# Shaping an antibody Fv against gacY

Target, the Rho GTPase-activating protein gacY of Dictyostelium discoideum: APLEDVINRPDNPGEIPVLFEKGIAYLSRRGLQVEGLFRLSGANSQIKSLRQGFDQGEDVDLEDVEDVHTVAGLLKLYLRELPSPLFPFDLYSSFIEISKGEQTKPQKVESLKLLLSLLPPANKALSKHLFKFLGKVIENSSVNKMNSVNLSIVFAPNLLKDKEGNVMDAVADAQFVNQVVQLILDNINILF

Starting antibody: VH: QVQLVQSGAEVKKPGSSVKVSCKASGGTFSDYAMNWVRQAPGQGLEWIGWIIPIFGTAYYNAKFQGRVTITVDKSTTTAYMELSSLRSEDTAVYFCARGPYYDFWSGYFDYWGQGTTVTVSS VL: DIQMTQSPSSLSASVGDRVTITCKASQDISSYVAWYQQKPGKAPKFLIYAASSLQSGVPDRFSGSGSGTDFTLTISSLQPEDFATYFCQQYDSYPYTFGQGTKLEIK

Folding the sequences together gives this model.
């Protein structure tokens, strides 16, 4: 379902999907010190089952999930399966142009600030919650081993894609997609 | 075509170490998980661990933690597995096998090396 | 660790026969099973993923089914080149584990 439809459901009281709200809360308590967070996989069957529970509007309780990688996988899966990416298709080329451009890093950050202001309200809210949490993950990278480079590699393909791109274009653009996500991750306090 | 070509057979004494190489060609190297799997004579398959070259860090089956090191050299598109403190029960054929990392729900191995026989005997 | 148990350990069949090999997981793994064929002295060959999805290039006489804990590989009309040992593998969770193998002998 589109992100806007999910946040307007009666069983979703907040500004972001309840799946994300509960997942971030869980990982804030139990995941920040876990090595390989978001890089390692949880149990595929459990991730699938939890996703289905949230999709059906069930009151899913993550407290009983013992494997933090399962909850991390749930968040990645949600982003992957959005009909339109968190950073929408029509902004893809604008994000890539920032990465490819020869502007200074401060100039690129100002361009990112403007571009992020163009996100639809639901996308903007989810982005803020996600990236503020990822900032906490980076703060703990000495233990969890997930710095901004590693997180950009994991999250970039889940955050933006070219709707009309072919496989060869996607390969050629991969470094620039990773780089722009890394730049966001390096400047969370300014951008959010 | 994707090919995984492994180093040749090794005969080792107990207590020594072995390092097996696996050179990948015919596809992208950094986007796939390189796995190591062994097969003792007449036995089934046992997963040892994996490395994803773009991250450069390995993940190990707990059974082998402390004795195995998996590494990669991206410039030669070669993965390595080193097993130390060898015992006779480590006698096996050692395979490298790749699987997609970025495909959610992956964990299967679509291409395999030819295998490297390691014999541990006194 | 998730244990994968195959049945039978070996079987003999004639060309043209329908054969069925089963694999049982020690816990619910949904459909996260792959199947491999291994001929003597060779590396395993990838056949099936997601319990039932056939890899490109694999003959359609091979099929897979199952969900939860019980999984089946079927060869609908056995050919001489199908003599091999077959392995299931779960990829639900680490560590990835394999069944002990089923040796298929052609009479």
């Amino acid at each position: 379902a589109p992100l806007e439809d999910v946040i307007n459901r009666p069983d979703n009281p907040g500004e972001i999907p309840v799946l994300f709200e509960k997942g971030i809360a869980y990982l804030s308590r139990r995941g920040l010190q876990v090595e390989g967070l978001f890089r390692l996989s949880g149990a595929n069957s459990q991730i699938k089952s939890l996703r289905q529970g949230f999709d059906q509007g069930e009151d899913v309780d993550l407290e009983d999930v013992e494997d933090v990688h399962t909850v991390a996988g749930l968040l990645k899966l949600y982003l992957r399966e959005l009909p339109s990416p968190l950073f929408p298709f029509d902004l893809y080329s604008s994000f890539i142009e920032i990465s490819k451009g020869e502007q200074t890093k401060p100039q690129k950050v100002e361009s990112l600030k403007l571009l992020l202001s163009l996100l639809p309200p639901a996308n903007k809210a989810l982005s803020k919650h996600l990236f503020k949490f990822l900032g906490k993950v980076i703060e703990n990278s000495s233990v969890n081993k997930m710095n901004s480079v590693n997180l950009s590699i994991v999250f970039a393909p889940n955050l933006l894609k070219d709707k009309e791109g072919n496989v060869m274009d996607a390969v050629a653009d991969a470094q620039f997609v990773n780089q722009v996500v890394q730049l966001i991750l390096d400047n969370i306090n300014i951008l959010f | 075509q994707v090919q995984l070509v492994q180093s040749g057979a090794e005969v080792k004494k107990p207590g020594s170490s072995v390092k097996v190489s696996c050179k990948a060609s015919g596809g992208t190297f950094s986007d796939y998980a390189m796995n190591w799997v062994r097969q003792a004579p007449g036995q089934g398959l046992e997963w040892i661990g994996w490395i994803i070259p773009i991250f450069g860090t390995a993940y190990y089956n707990a059974k082998f933690q402390g004795r195995v090191t998996i590494t990669v050299d991206k410039s030669t598109t070669t993965a390595y597995m080193e097993l130390s403190s060898l015992r006779s029960e480590d006698t096996a054929v050692y395979f490298c096998a790749r699987g997609p990392y970025y495909d959610f729900w992956s964990g299967y191995f679509d291409y395999w090396g030819q295998g490297t026989t390691v014999t541990v005997s006194s | 660790d998730i244990q994968m148990t195959q049945s039978p350990s070996s079987l003999s069949a004639s060309v043209g026969d329908r054969v069925t090999i089963t694999c049982k997981a020690s816990q619910d793994i949904s459909s996260y099973v792959a199947w491999y064929q291994q001929k003597p002295g060779k590396a395993p060959k990838f056949l099936i993923y997601a319990a039932s999805s056939l890899q490109s290039g694999v003959p359609d006489r091979f099929s897979g089914s199952g969900s939860g804990t019980d999984f089946t590989l079927t060869i609908s009309s056995l050919q001489p080149e199908d003599f091999a040992t077959y392995f299931c593998q779960q990829y639900d969770s680490y560590p990835y584990t394999f069944g002990q193998g089923t040796k298929l002998e052609i009479k």

The site includes the target's R39–A43 loop, the helix bearing N44, S45 and K48, and helical patches around L77 and I153. Structures and binding changes all come from computation, with no laboratory measurement. Numbering is sequential along each chain. Each round mutates the working design, meaning the best so far.

## Round 1

Heavy-chain W50 and Y59 touch target L40, and light-chain S30 touches target S45. What do heavy-chain W50Q/Y59N and light-chain S30E do?

Prediction: Probably a loss, so the starting design stays. Light-chain E30 forms a salt bridge with target K48, but heavy-chain Q50 leaves L40. Removing both aromatic side chains may outweigh the new charge pair.

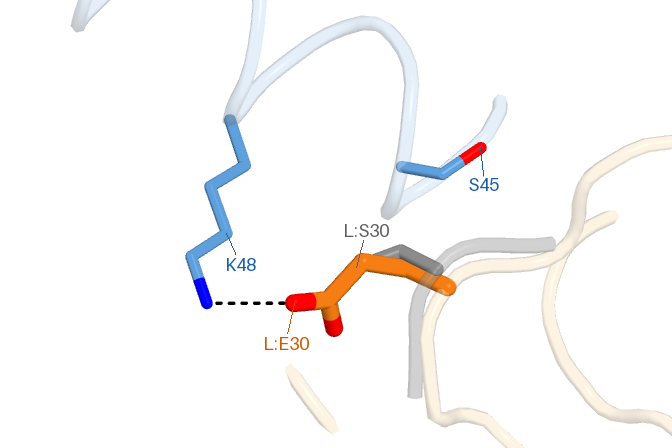
Light-chain S30E beside target S45 and K48, with the old side chain gray, the new one orange and target residues blue. Here and below, any dashes link polar atoms that lie close in one sampled model; the text follows the consensus of the predictions, so the two can differ.

## Round 2

Heavy-chain Y102 lies against target I153 and P157, its backbone hydrogen-bonded to R80, while light-chain Y94 meets target S41. How do heavy-chain Y102I and light-chain Y94N fare?

Prediction: Predicted binding is weaker, and both are dropped. The isoleucine touches target V154 instead, and the asparagine finds no steady partner. These smaller side chains probably cover the surface less well.

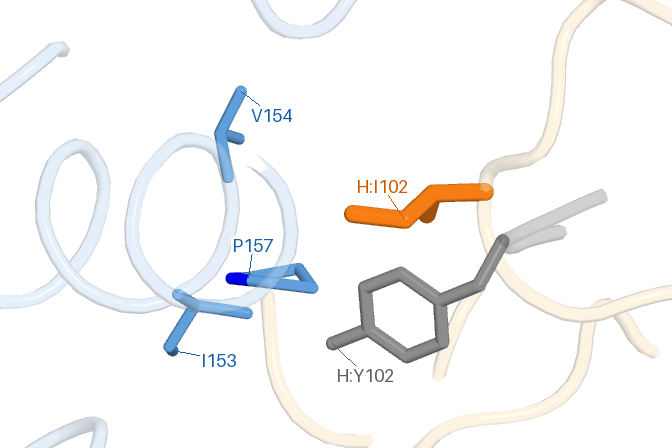
Heavy-chain Y102I with target I153, V154 and P157.

## Round 3

Heavy-chain I52 has no steady contact, whereas W50 and Y59 rest on target L40. What follows from W50Q/I52Y/Y59N?

Prediction: A large predicted loss rules this set out. Heavy-chain Q50 leaves L40, Y52 only grazes target R39, and heavy-chain Y101 loses its hydrogen bond to the R39 backbone. The bulky new tyrosine may disturb the fit against this loop.

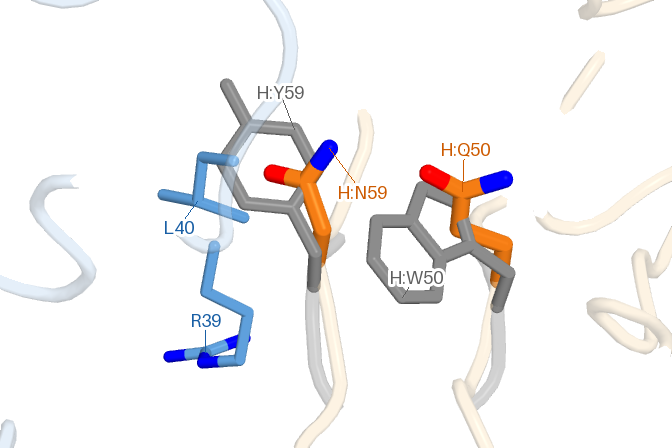
Heavy-chain W50Q/Y59N with target R39 and L40.

## Round 4

Heavy-chain T57 hydrogen-bonds to target R39, while heavy-chain Y108 has no steady target partner. What does T57E/Y108T do?

Prediction: The pair is predicted to be neutral and is not kept. Heavy-chain E57 lies against R39 but also near target E35, so attraction and repulsion may offset each other. Heavy-chain T108 stays out of contact.

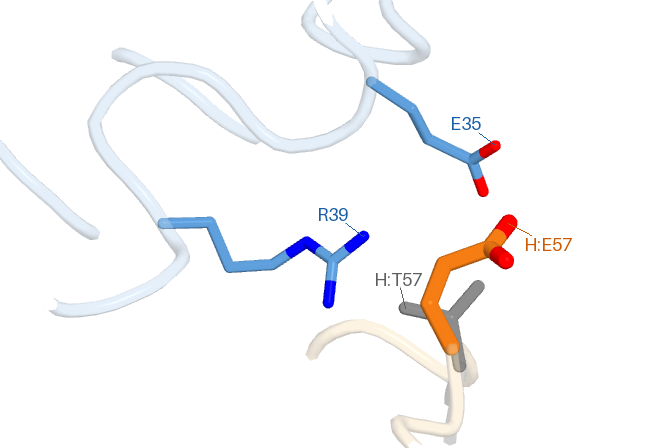
Heavy-chain T57E with target E35 and R39.

## Round 5

What happens with heavy-chain W50Q/T57E, replacing the tryptophan on target L40 and the threonine bonded to target R39?

Prediction: This variant is predicted to bind more tightly and becomes the working design. The glutamine has no steady contact, and the glutamate again sits against R39 near target E35. The contacts do not explain the gain, and neither mutation can take sole credit.

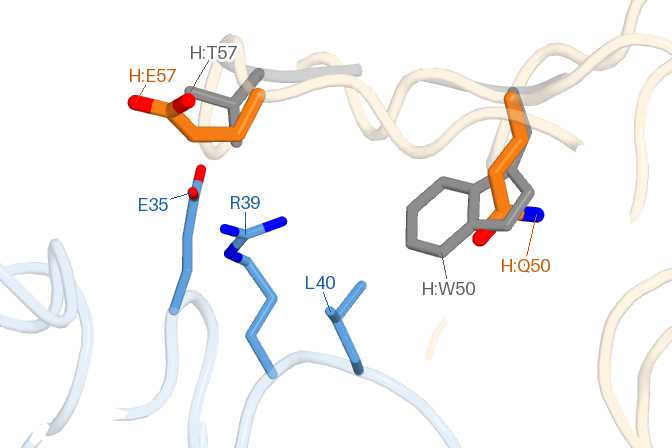
Heavy-chain W50Q/T57E with target E35, R39 and L40.

## Round 6

Light-chain S31 makes no lasting contact with the target. Does S31D change anything?

Prediction: Predicted binding is about the same, so serine stays. The aspartate only brushes target K48, perhaps too loosely for their opposite charges to help.

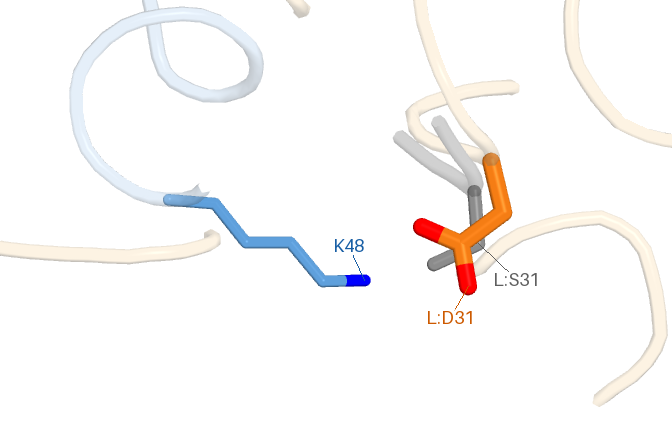
Light-chain S31D with target K48.

## Round 7

Heavy-chain E57 and Y59 touch target R39 and L40 respectively, and heavy-chain W105 touches target N44 and L77. How does E57T/Y59N/W105E fare?

Prediction: It is predicted to diminish binding and is discarded. The threonine hydrogen-bonds to R39 and the asparagine still meets L40, but heavy-chain E105 merely skims N44. A charged side chain is probably a poor substitute for tryptophan beside nonpolar L77.

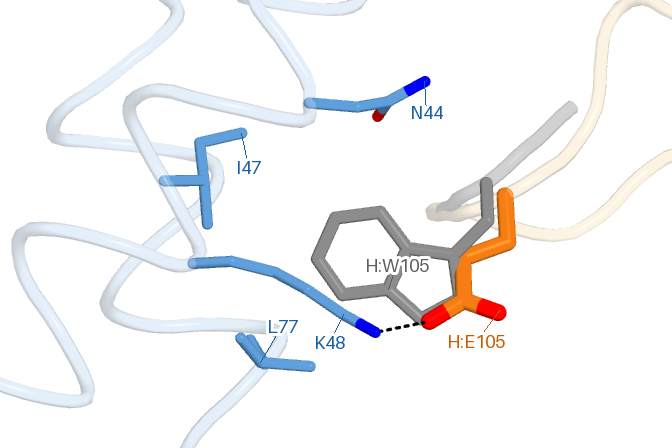
Heavy-chain W105E with target N44, I47, K48 and L77.

## Round 8

Heavy-chain E57T/Y59N/Y108P alters the same partners of target R39 and L40, plus a tyrosine with no steady target contact. What results?

Prediction: Predicted binding is much weaker, and the working design stands. The threonine bonds to R39, the asparagine hardly reaches L40, and the proline stays out of contact. Proline restricts the backbone and may distort the heavy-chain CDR3 loop.

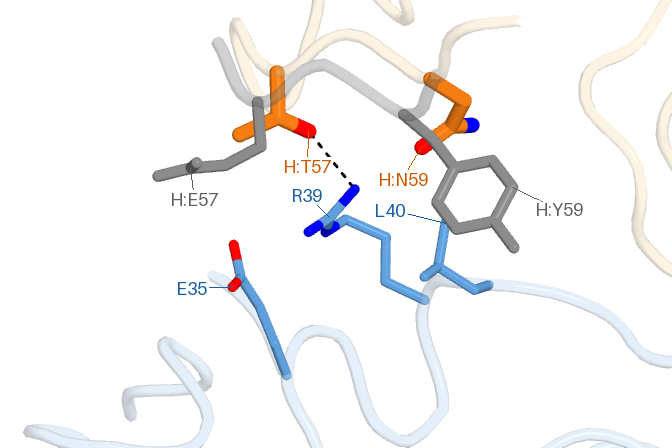
Heavy-chain E57T/Y59N with target E35, R39 and L40.

## Round 9

Heavy-chain S106 lightly touches target N44. What if it changes along with those partners of R39 and L40, in E57T/Y59N/S106T?

Prediction: The set is predicted to be neutral and is left behind. Heavy-chain T57 bonds to R39, N59 meets L40, and the T106 backbone hydrogen-bonds to N44. This suggests that the losses in rounds 7 and 8 owed more to W105E and Y108P, although T106 could be compensating here.

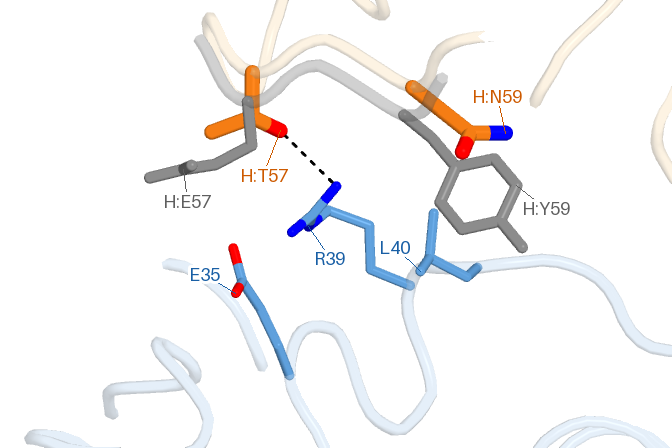
Heavy-chain E57T/Y59N beside target E35, R39 and L40.

## Round 10

Light-chain S93 sits against target A43. What does S93R do?

Prediction: It is predicted to boost binding and joins the working design. Arginine keeps the A43 contact and adds a hydrogen bond to target S45. Its length probably lets it reach a polar partner that serine cannot.

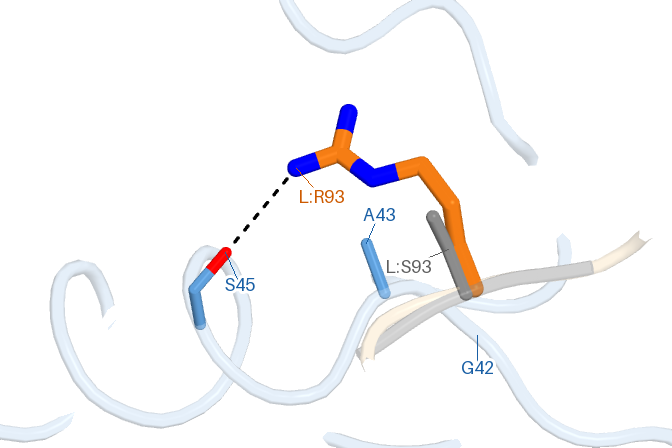
Light-chain S93R with target G42, A43 and S45.

## Round 11

Heavy-chain Y59 touches target L40, and light-chain R93 engages target A43 and S45. How do heavy-chain Y59N and light-chain R93S fare?

Prediction: The pair is predicted to be deleterious and is not kept. The L40 and A43 contacts survive, but serine lacks arginine's bond to S45, a likely cause given round 10.

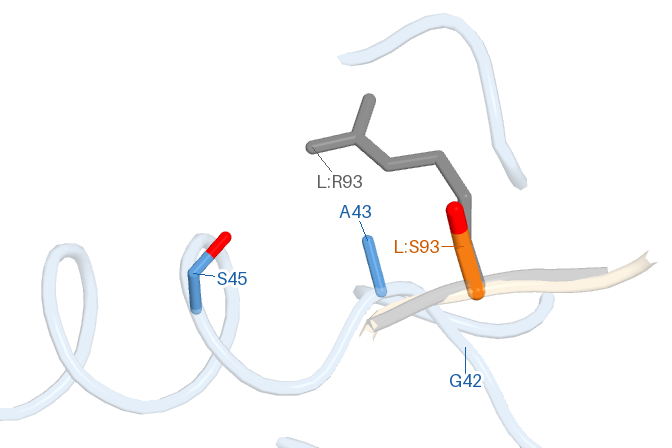
Light-chain R93S with target G42, A43 and S45.

## Round 12

Heavy-chain E57 lies against target R39, and light-chain R93 bonds to target S45. What comes of reverting both, with E57T/R93S?

Prediction: This variant is predicted to bind far more weakly and is rejected. The threonine regains its bond to R39, while the serine makes none to S45. Only heavy-chain W50Q now differs from the start, so it seems insufficient to explain round 5 alone.

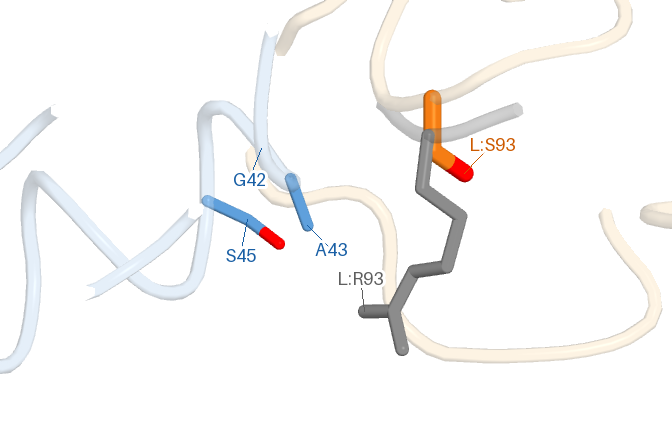
Light-chain R93S beside target G42, A43 and S45.

## Round 13

Heavy-chain F104 nestles among target I47, G73, K76 and L77, while light-chain L54 has no steady contact. What do heavy-chain F104Y and light-chain L54R do?

Prediction: They bring a predicted loss, and neither is kept. The arginine finds no partner. The tyrosine moves to the target's R39–S41 loop and hydrogen-bonds there. Its hydroxyl may suit the largely nonpolar pocket poorly, and the new bonds apparently do not compensate.

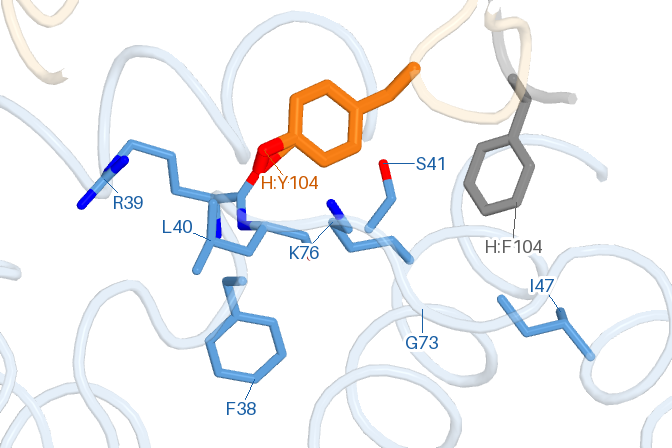
Heavy-chain F104Y with target R39, L40, S41, I47, G73 and K76.

## Round 14

Heavy-chain D31 and Q50 lack steady contacts, while F104 occupies the pocket by target I47 and L77. What about D31Y/Q50Y/F104T?

Prediction: A slight predicted gain makes this the working design. Heavy-chain Y31 meets target A174 and hydrogen-bonds to N178, heavy-chain Y50 grazes target L40, and the threonine leaves the pocket. Heavy-chain T28 and Y101 also reach target V171. Engaging this helix may offset the lost pocket contacts, but no mutation was tested alone.

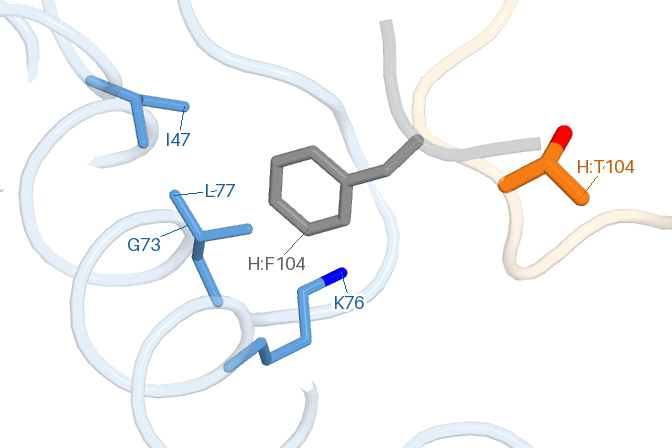
Heavy-chain F104T with target I47, G73, K76 and L77.

## The resulting design

The best design carries heavy-chain D31Y/W50Y/T57E/F104T and light-chain S93R. It is predicted to bind far more tightly than the start, with a confidently modelled interface.

Its sequence: VH: QVQLVQSGAEVKKPGSSVKVSCKASGGTFSYYAMNWVRQAPGQGLEWIGYIIPIFGEAYYNAKFQGRVTITVDKSTTTAYMELSSLRSEDTAVYFCARGPYYDTWSGYFDYWGQGTTVTVSS VL: DIQMTQSPSSLSASVGDRVTITCKASQDISSYVAWYQQKPGKAPKFLIYAASSLQSGVPDRFSGSGSGTDFTLTISSLQPEDFATYFCQQYDRYPYTFGQGTKLEIK

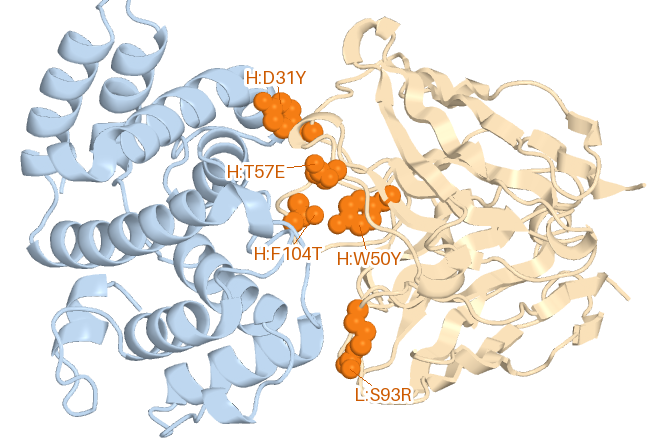
The final complex, with the target pale blue, the antibody pale orange and side chains that differ from the start as orange spheres.

## What gacY wants from a binder

The predictions most clearly favor a long hydrogen-bond donor, arginine, at light-chain 93, reaching target S45 while light-chain Y32, Y91 and D92 hold the target's N44–S45 segment. They also favor, though only in combinations, heavy-chain E57 against target R39 and heavy-chain Y31 against target A174 and N178.

Aromatic side chains carry much of the remaining modelled interface: heavy-chain F55 (never varied) and Y102 by target I153, heavy-chain W105 by target L77, and light-chain Y94 by target S41. Heavy-chain 104 can be small, at least alongside tyrosines at 31 and 50.

The predictions disfavor sets that shrink heavy-chain Y102 and light-chain Y94 together, or that introduce heavy-chain Y52, Y104, E105 or P108.